The target was a bacterial RES domain-containing protein.

Target sequence: MAAETRSFWRIVKHRYAAHAMDGEGARLYGGRWNLRDTTAVYLSESLSLAALELFVHLAPEDSRLRFVAIEVVVPADVAVETVGIGELPDDWTSEPPLEGTQRIGTEWCESMRTAFLRIPSAIVPGEWNVLLNPRHPDWQRCATGKPVAFGFDGRMWKK

Starting minibinder: MRRFESRREGFEVARGADEQNNSTMLNEILRRIREEFGADAAREAFDEMGLDYDEWEEEEEEE

The predicted pose of the binder on its target:
């Protein structure tokens, strides 16, 4: 019997496919859940959520970009820490992100407690994104699928 | 006003935003590189990311 697994998803521009899990983008720019200079990878619990998280940041001209979707396959016994909504500052969904959530994710990365941190989506209430710390040893127990071409349906670009 | 300390910092932040798929912020960062360091610097940043500066500049001026 194959071991139980769970999947997380990341969509990246085609040119970043070979480096999708190295955490360099978040290290250079930061994100909602990490300060700059902290290595982290942003995943989603579903492909559709990953697509929405990407889409809200695209400009109309980005309809020409090529993306790939990458599945991250995680053994069921790999620990995942969860941040509850009740633990968050009131303004956690702010755009641009504020230091409160950035410090939460940065402290988690530095702690090395788990390879994955389950965090609520600021875009879709009730759904979850997942931070990966690629320096955590449990990451070596996970697999990534081959990148698969991903495109947004043309009707999504309508005015 | 939060200026970049150098052209190198600007380019790194742009690449980070691009890799994070944050095109809205990427455009703002590239616009700021052009303002702080000039069009040649912005073109260099676009070239490093495989993007077309001339096409982007034309779209910006139509806004």
């Amino acid at each position: 019997m194959a071991a139980e697994t769970r999947s997380f998803w990341r969509i990246v521009k085609h040119r970043y496919a070979a480096h999708a899990m190295d955490g360099e983008g978040a290290r250079l720019y930061g994100g909602r859940w990490n300060l700059r200079d902290t290595t982290a990878v942003y995943l989603s619990e579903s492909l559709s959520l990953a697509a929405l998280e990407l889409f809200v940041h695209l400009a109309p001209e980005d309809s020409r970009l090529r993306f790939v979707a990458i599945e991250v396959v995680v053994p069921a016994d790999v620990a995942v820490e969860t941040v509850g909504i009740g633990e968050l500052p009131d303004d956690w969904t702010s755009e641009p992100p504020l230091e409160g959530t950035q410090r939460i994710g940065t402290e988690w990365c530095e702690s090395m407690r788990t390879a994955f941190l389950r965090i609520p989506s600021a875009i879709v209430p009730g759904e979850w994104n997942v931070l990966l710390n690629p320096r955590h040893p449990d990451w070596q127990r996970c697999a990534t699928g081959k990148p698969v071409a991903f495109g947004f349906d043309g009707r999504m670009w309508k005015k | 006003m939060r200026r970049f300390e150098s052209r190198r910092e600007g380019f790194e932040v742009a690449r980070g935003a691009d890799e994070q798929n944050n095109s809205t912020m990427l455009n703002e960062i590239l616009r700021r590189i052009r303002e702080e360091f000039g069009a040649d610097a912005a073109r260099e940043a676009f070239d490093e990311m495989g993007l077309d500066y001339d096409e982007w500049e034309e779209e910006e001026e139509e806004e």

All structures and effects on binding described here were computed predictions, not measurements.

With E12T, G16W and T24N installed, the first mutant was predicted to be an inferior binder. E12 had rested against target L28, and T24 had hydrogen-bonded to the backbone of target H57. G16 had grazed target G25, L28 and Y29, perhaps leaving too little room for tryptophan. The mutant could not be placed reliably, and the starting design remained the parent sequence.

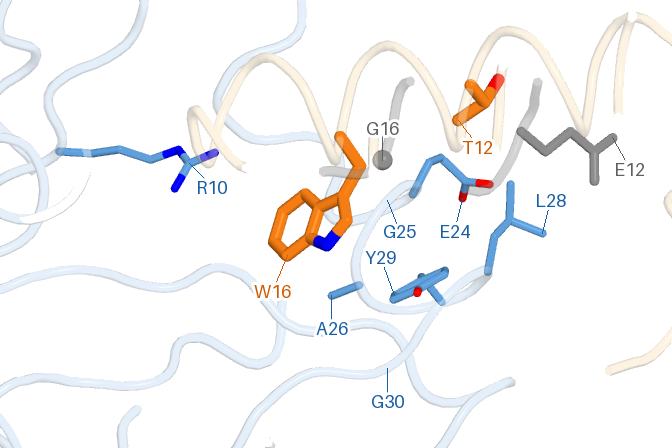
G16W and E12T near target G25, L28 and Y29, with old side chains gray, new ones orange and target residues blue. Each close-up shows one of several predicted models, with close polar atoms joined by dashes; only those that persist from model to model count as bonds in the text.

With V13I and Q20M, the binder was predicted to grip the target better. I13 kept valine's contact with target Y29 and added R36. M20 still lay against target G25 and A26 but also reached Y29 and Y42, suggesting that its flexible, nonpolar chain suited these aromatic rings. Both replacements entered the parent sequence.

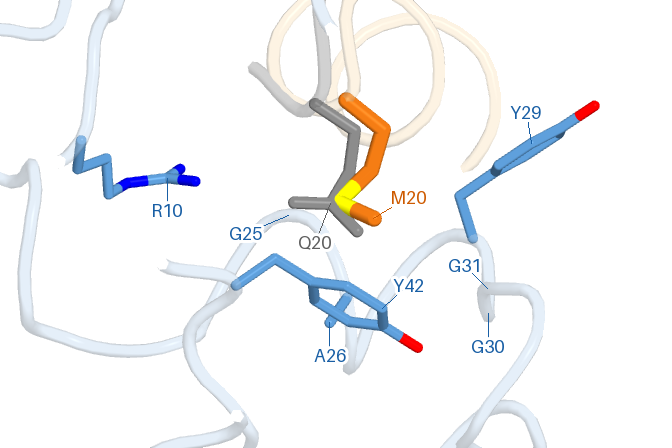
Q20M among target G25, A26, Y29 and Y42.

As for E12Q, M20I and E55L, the binder ended up binding worse in the model, with no dependable placement. The replacements removed the charge beside target L28, put a branched residue against G25 and A26, and eliminated the acid that had paired with target R64. Any of these could have mattered, and none was kept.

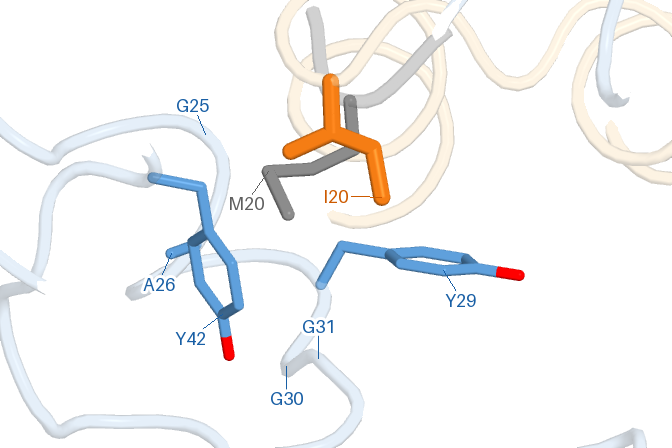
M20I beside target G25, A26, Y29 and Y42.

Together, R2W, M25E and E63R were favorable for predicted binding and were carried forward. R2 had sat near the like charge of target R36, whereas W2 lay against target Y29, plausibly trading repulsion for aromatic contact. E25 touched Y29 as methionine had, and position 63 had no consistent partner before or after.

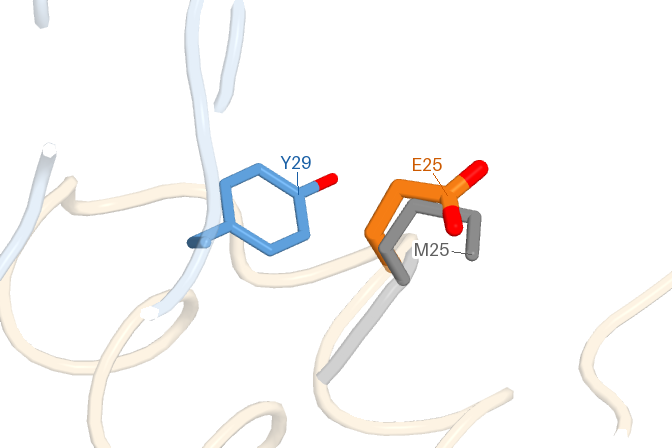
M25E next to target Y29.

When E12P, E19N, T24R and L51G were introduced, predicted binding weakened greatly, and the mutant was discarded. In the parent sequence, E12 had touched target L28, E19 had touched Y16 and G25, and L51 had touched R15, while T24 only grazed H57. No trustworthy complex emerged, possibly because proline disrupted the first helix.

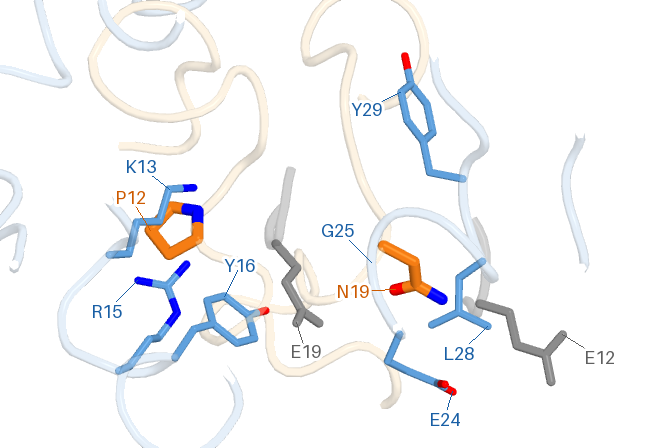
E19N and E12P, overlaid on the parent pose, near target Y16, G25 and L28.

The pair E19R and E59L improved predicted affinity and joined the parent sequence. E19 had been close to the like-charged target D22. R19 formed a salt bridge with it, kept the contacts with Y16 and G25, touched E24 and hydrogen-bonded to the H19 backbone. This probably outweighed the loss of the salt bridge between binder E59 and target R64.

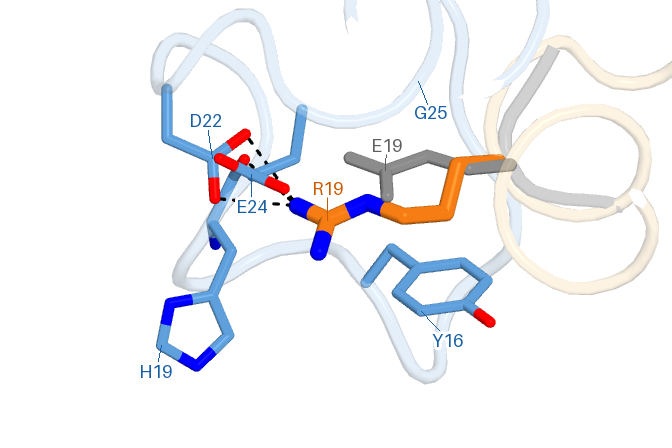
E19R with target Y16, H19, D22, E24 and G25.

With I13W, D18W, L51Q and E55S installed, the mutant was predicted to be a far inferior binder and was set aside. W13 reached no new partners. W18 touched target K13, Y16 and L65 but lacked aspartate's salt bridges to K13 and R15 and its hydrogen bond to Y16. Q51 and S55 loosened contact with target R15 and R64, respectively, and binder E9 lost its salt bridge to R36. Bulk apparently did not compensate for charge pairing.

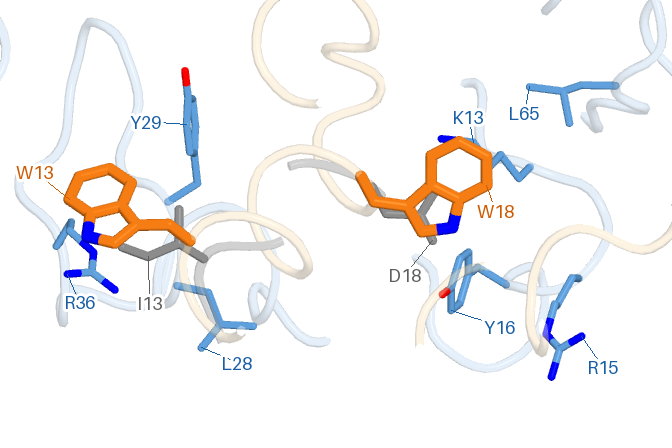
D18W and I13W near target K13, R15, Y16, Y29 and R36.

With E12L and N27H, the modelled binder gripped the target worse, so the parent sequence stood. L12 met target L28 as glutamate had, and H27, like asparagine, only brushed target E61. These contacts did not explain the decline.

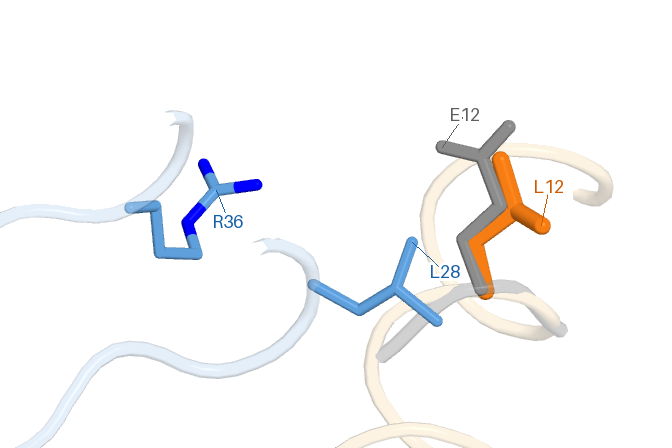
E12L beside target L28 and R36.

As for A17M and E25P, the binder ended up binding far worse in the prediction, and both were dropped. Each original residue had rested against target Y29. Methionine may have crowded that ring, or proline may have distorted the second helix, but no credible complex was available to distinguish these explanations.

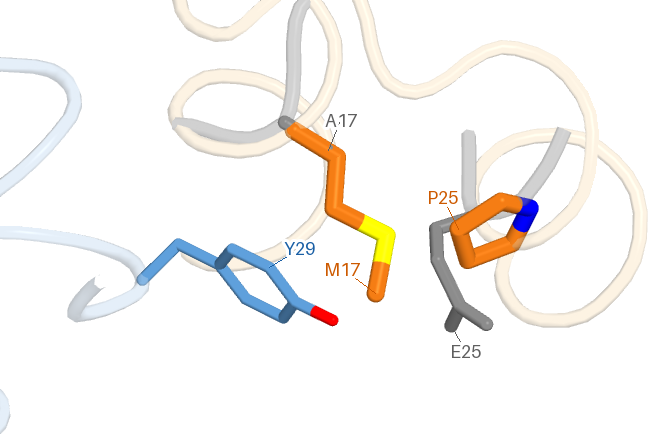
A17M and E25P around target Y29.

D18I combined with S23F was unfavorable for predicted binding and was not retained. I18 touched target K13 and Y16 but gave up the salt bridges and hydrogen bonds of aspartate. F23 reached target L54, L58, L65 and F67, at the expense of hydrogen bonds to H57 and D62. The added hydrophobic contact seemed not to repay these polar losses.

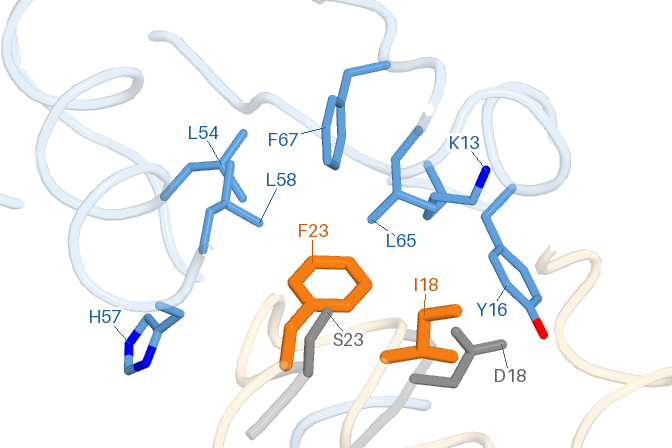
S23F and D18I with target K13, Y16, L54, H57, L58, L65 and F67.

When I13E, M20I, M49E and L51Q were introduced, computed binding weakened sharply, leaving the parent sequence unchanged. I13 and M20 had supplied nonpolar contact with target Y29, while M49 and L51 had engaged target R15. The mutant's position was uncertain, as in the earlier mutant with I20, hinting that branching near the backbone fitted poorly beside target G25 and A26.

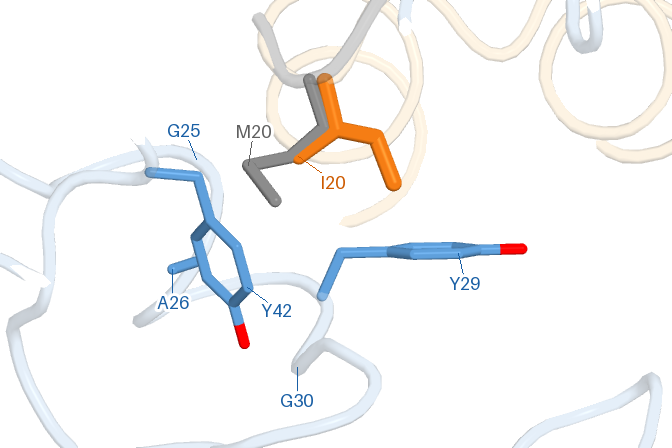
M20I near target G25, A26, Y29 and Y42.

The set R8K, D18E, R19L and T24K improved predicted affinity and was adopted. E18 preserved the salt bridges to target K13 and R15 and the hydrogen bond to Y16. L19 still touched target Y16, E24 and G25, though arginine's bonds to D22 and H19 were gone. Where T24 had only skimmed target H57, K24 hydrogen-bonded to the backbones of V56 and H57 and touched L58. Position 8 stayed unengaged. The firmer hold at 24 may have helped, but positive charge alone was no explanation, since arginine there had belonged to a much weaker mutant in the model.

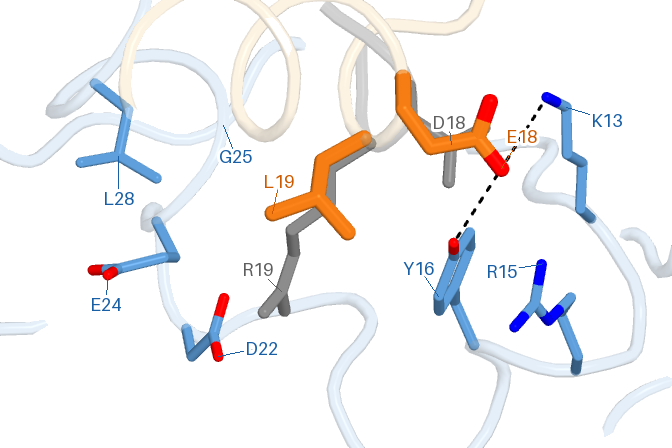
R19L and D18E with target K13, R15, Y16, D22, E24 and G25.

With E18D, M49L and E58A installed, the mutant was predicted to be an inferior binder and was passed over. D18 retained both salt bridges, and position 58 had no lasting contact either way. L49, however, only brushed target R15 and Y16, losing the hydrogen bond from the M49 backbone to R15, a possible cause of the decline.

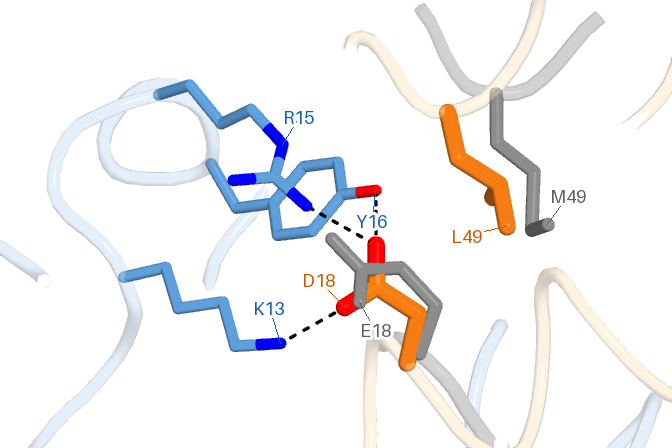
E18D and M49L near target K13, R15 and Y16.

With E25R and M49Q, the binder was expected to grip the target worse, and neither was kept. R25 still touched target Y29 and added a hydrogen bond to it, while Q49 preserved the backbone hydrogen bond to target R15. The contacts offered no reason for this result.

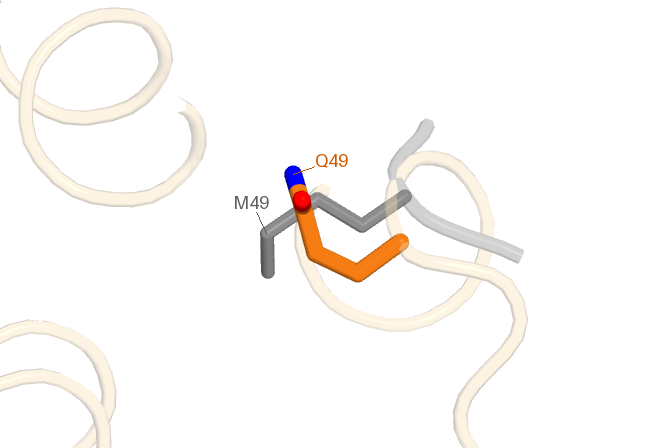
M49Q, with no target residue close enough to be drawn.

As for R15V and I29M, the binder ended up binding far worse in the model, and the parent sequence was retained. Binder R15 had lain against target L28, but V15 merely grazed Y29, and M29 lost isoleucine's contact with Y29. The binder shifted, breaking the contacts of its E12 with L28 and I13 with Y29, and the hydrogen bond from E18 to Y16. One or both original residues presumably helped seat it.

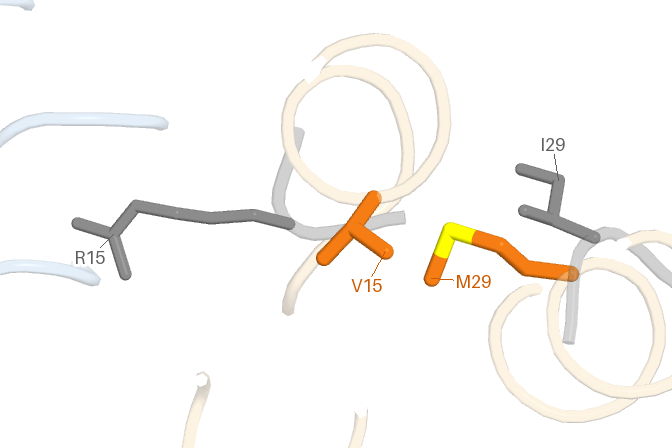
R15V and I29M, with the old binder overlaid on the new pose and no target residue close enough to be drawn.

M20E together with F46L was favorable for predicted binding, and both were accepted. E20 gave up methionine's contacts with target Y29 and Y42 but stayed against G25 and A26, gaining a salt bridge to R10 and a hydrogen bond to the A26 backbone. Position 46 had no regular target contact, so the new polar bonds were the likelier explanation, although the replacements were not tested separately.

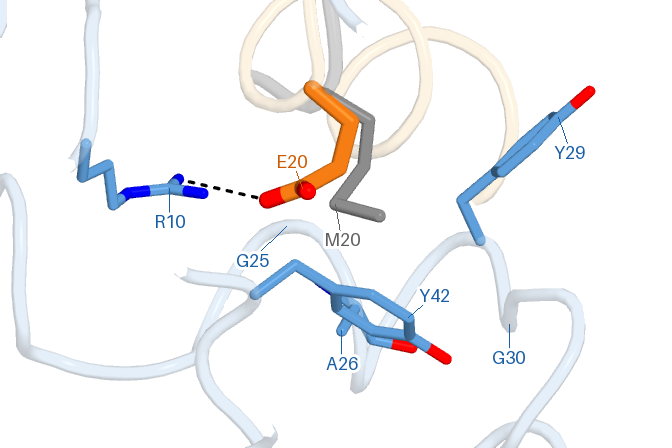
M20E with target R10, G25, A26, Y29 and Y42.

This mutant was the best overall, with a confidently modelled interface and far better predicted binding than the starting design.

Final sequence: MWRFESRKEGFEIARGAELENNSKELNEILRRIREEFGADAAREALDEMGLDYDEWEELEEER

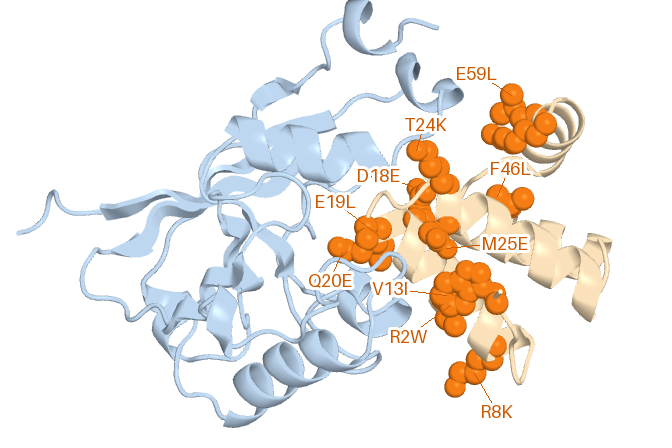
The final complex, with the target pale blue, the binder pale orange and side chains that differ from the start as orange spheres.

Although every replacement was tested in combination, the predictions favored a recognizable pattern. Target Y29 was surrounded by binder W2, I13, A17, N22, E25 and I29, with mostly nonpolar contact and a small residue at 17. Binder E12 and R15 lay against target L28, and L19 against Y16 and G25. Acids suited the target's basic residues: binder E9 and E12 paired with R36, E18 with K13 and R15, and the unbranched E20 with R10. Binder R15 and R63 in turn paired with target E24 and E61. S23 and K24 hydrogen-bonded to the target backbone around H57, and the M49 backbone to target R15.

The predictions argued against proline in the contacting helices, hydrophobic residues at 18 or 23, isoleucine at 20, and replacing E12, M49 or the R15 and I29 pair. They favored nonpolar contact around Y29 together with matched charges and preserved hydrogen bonds.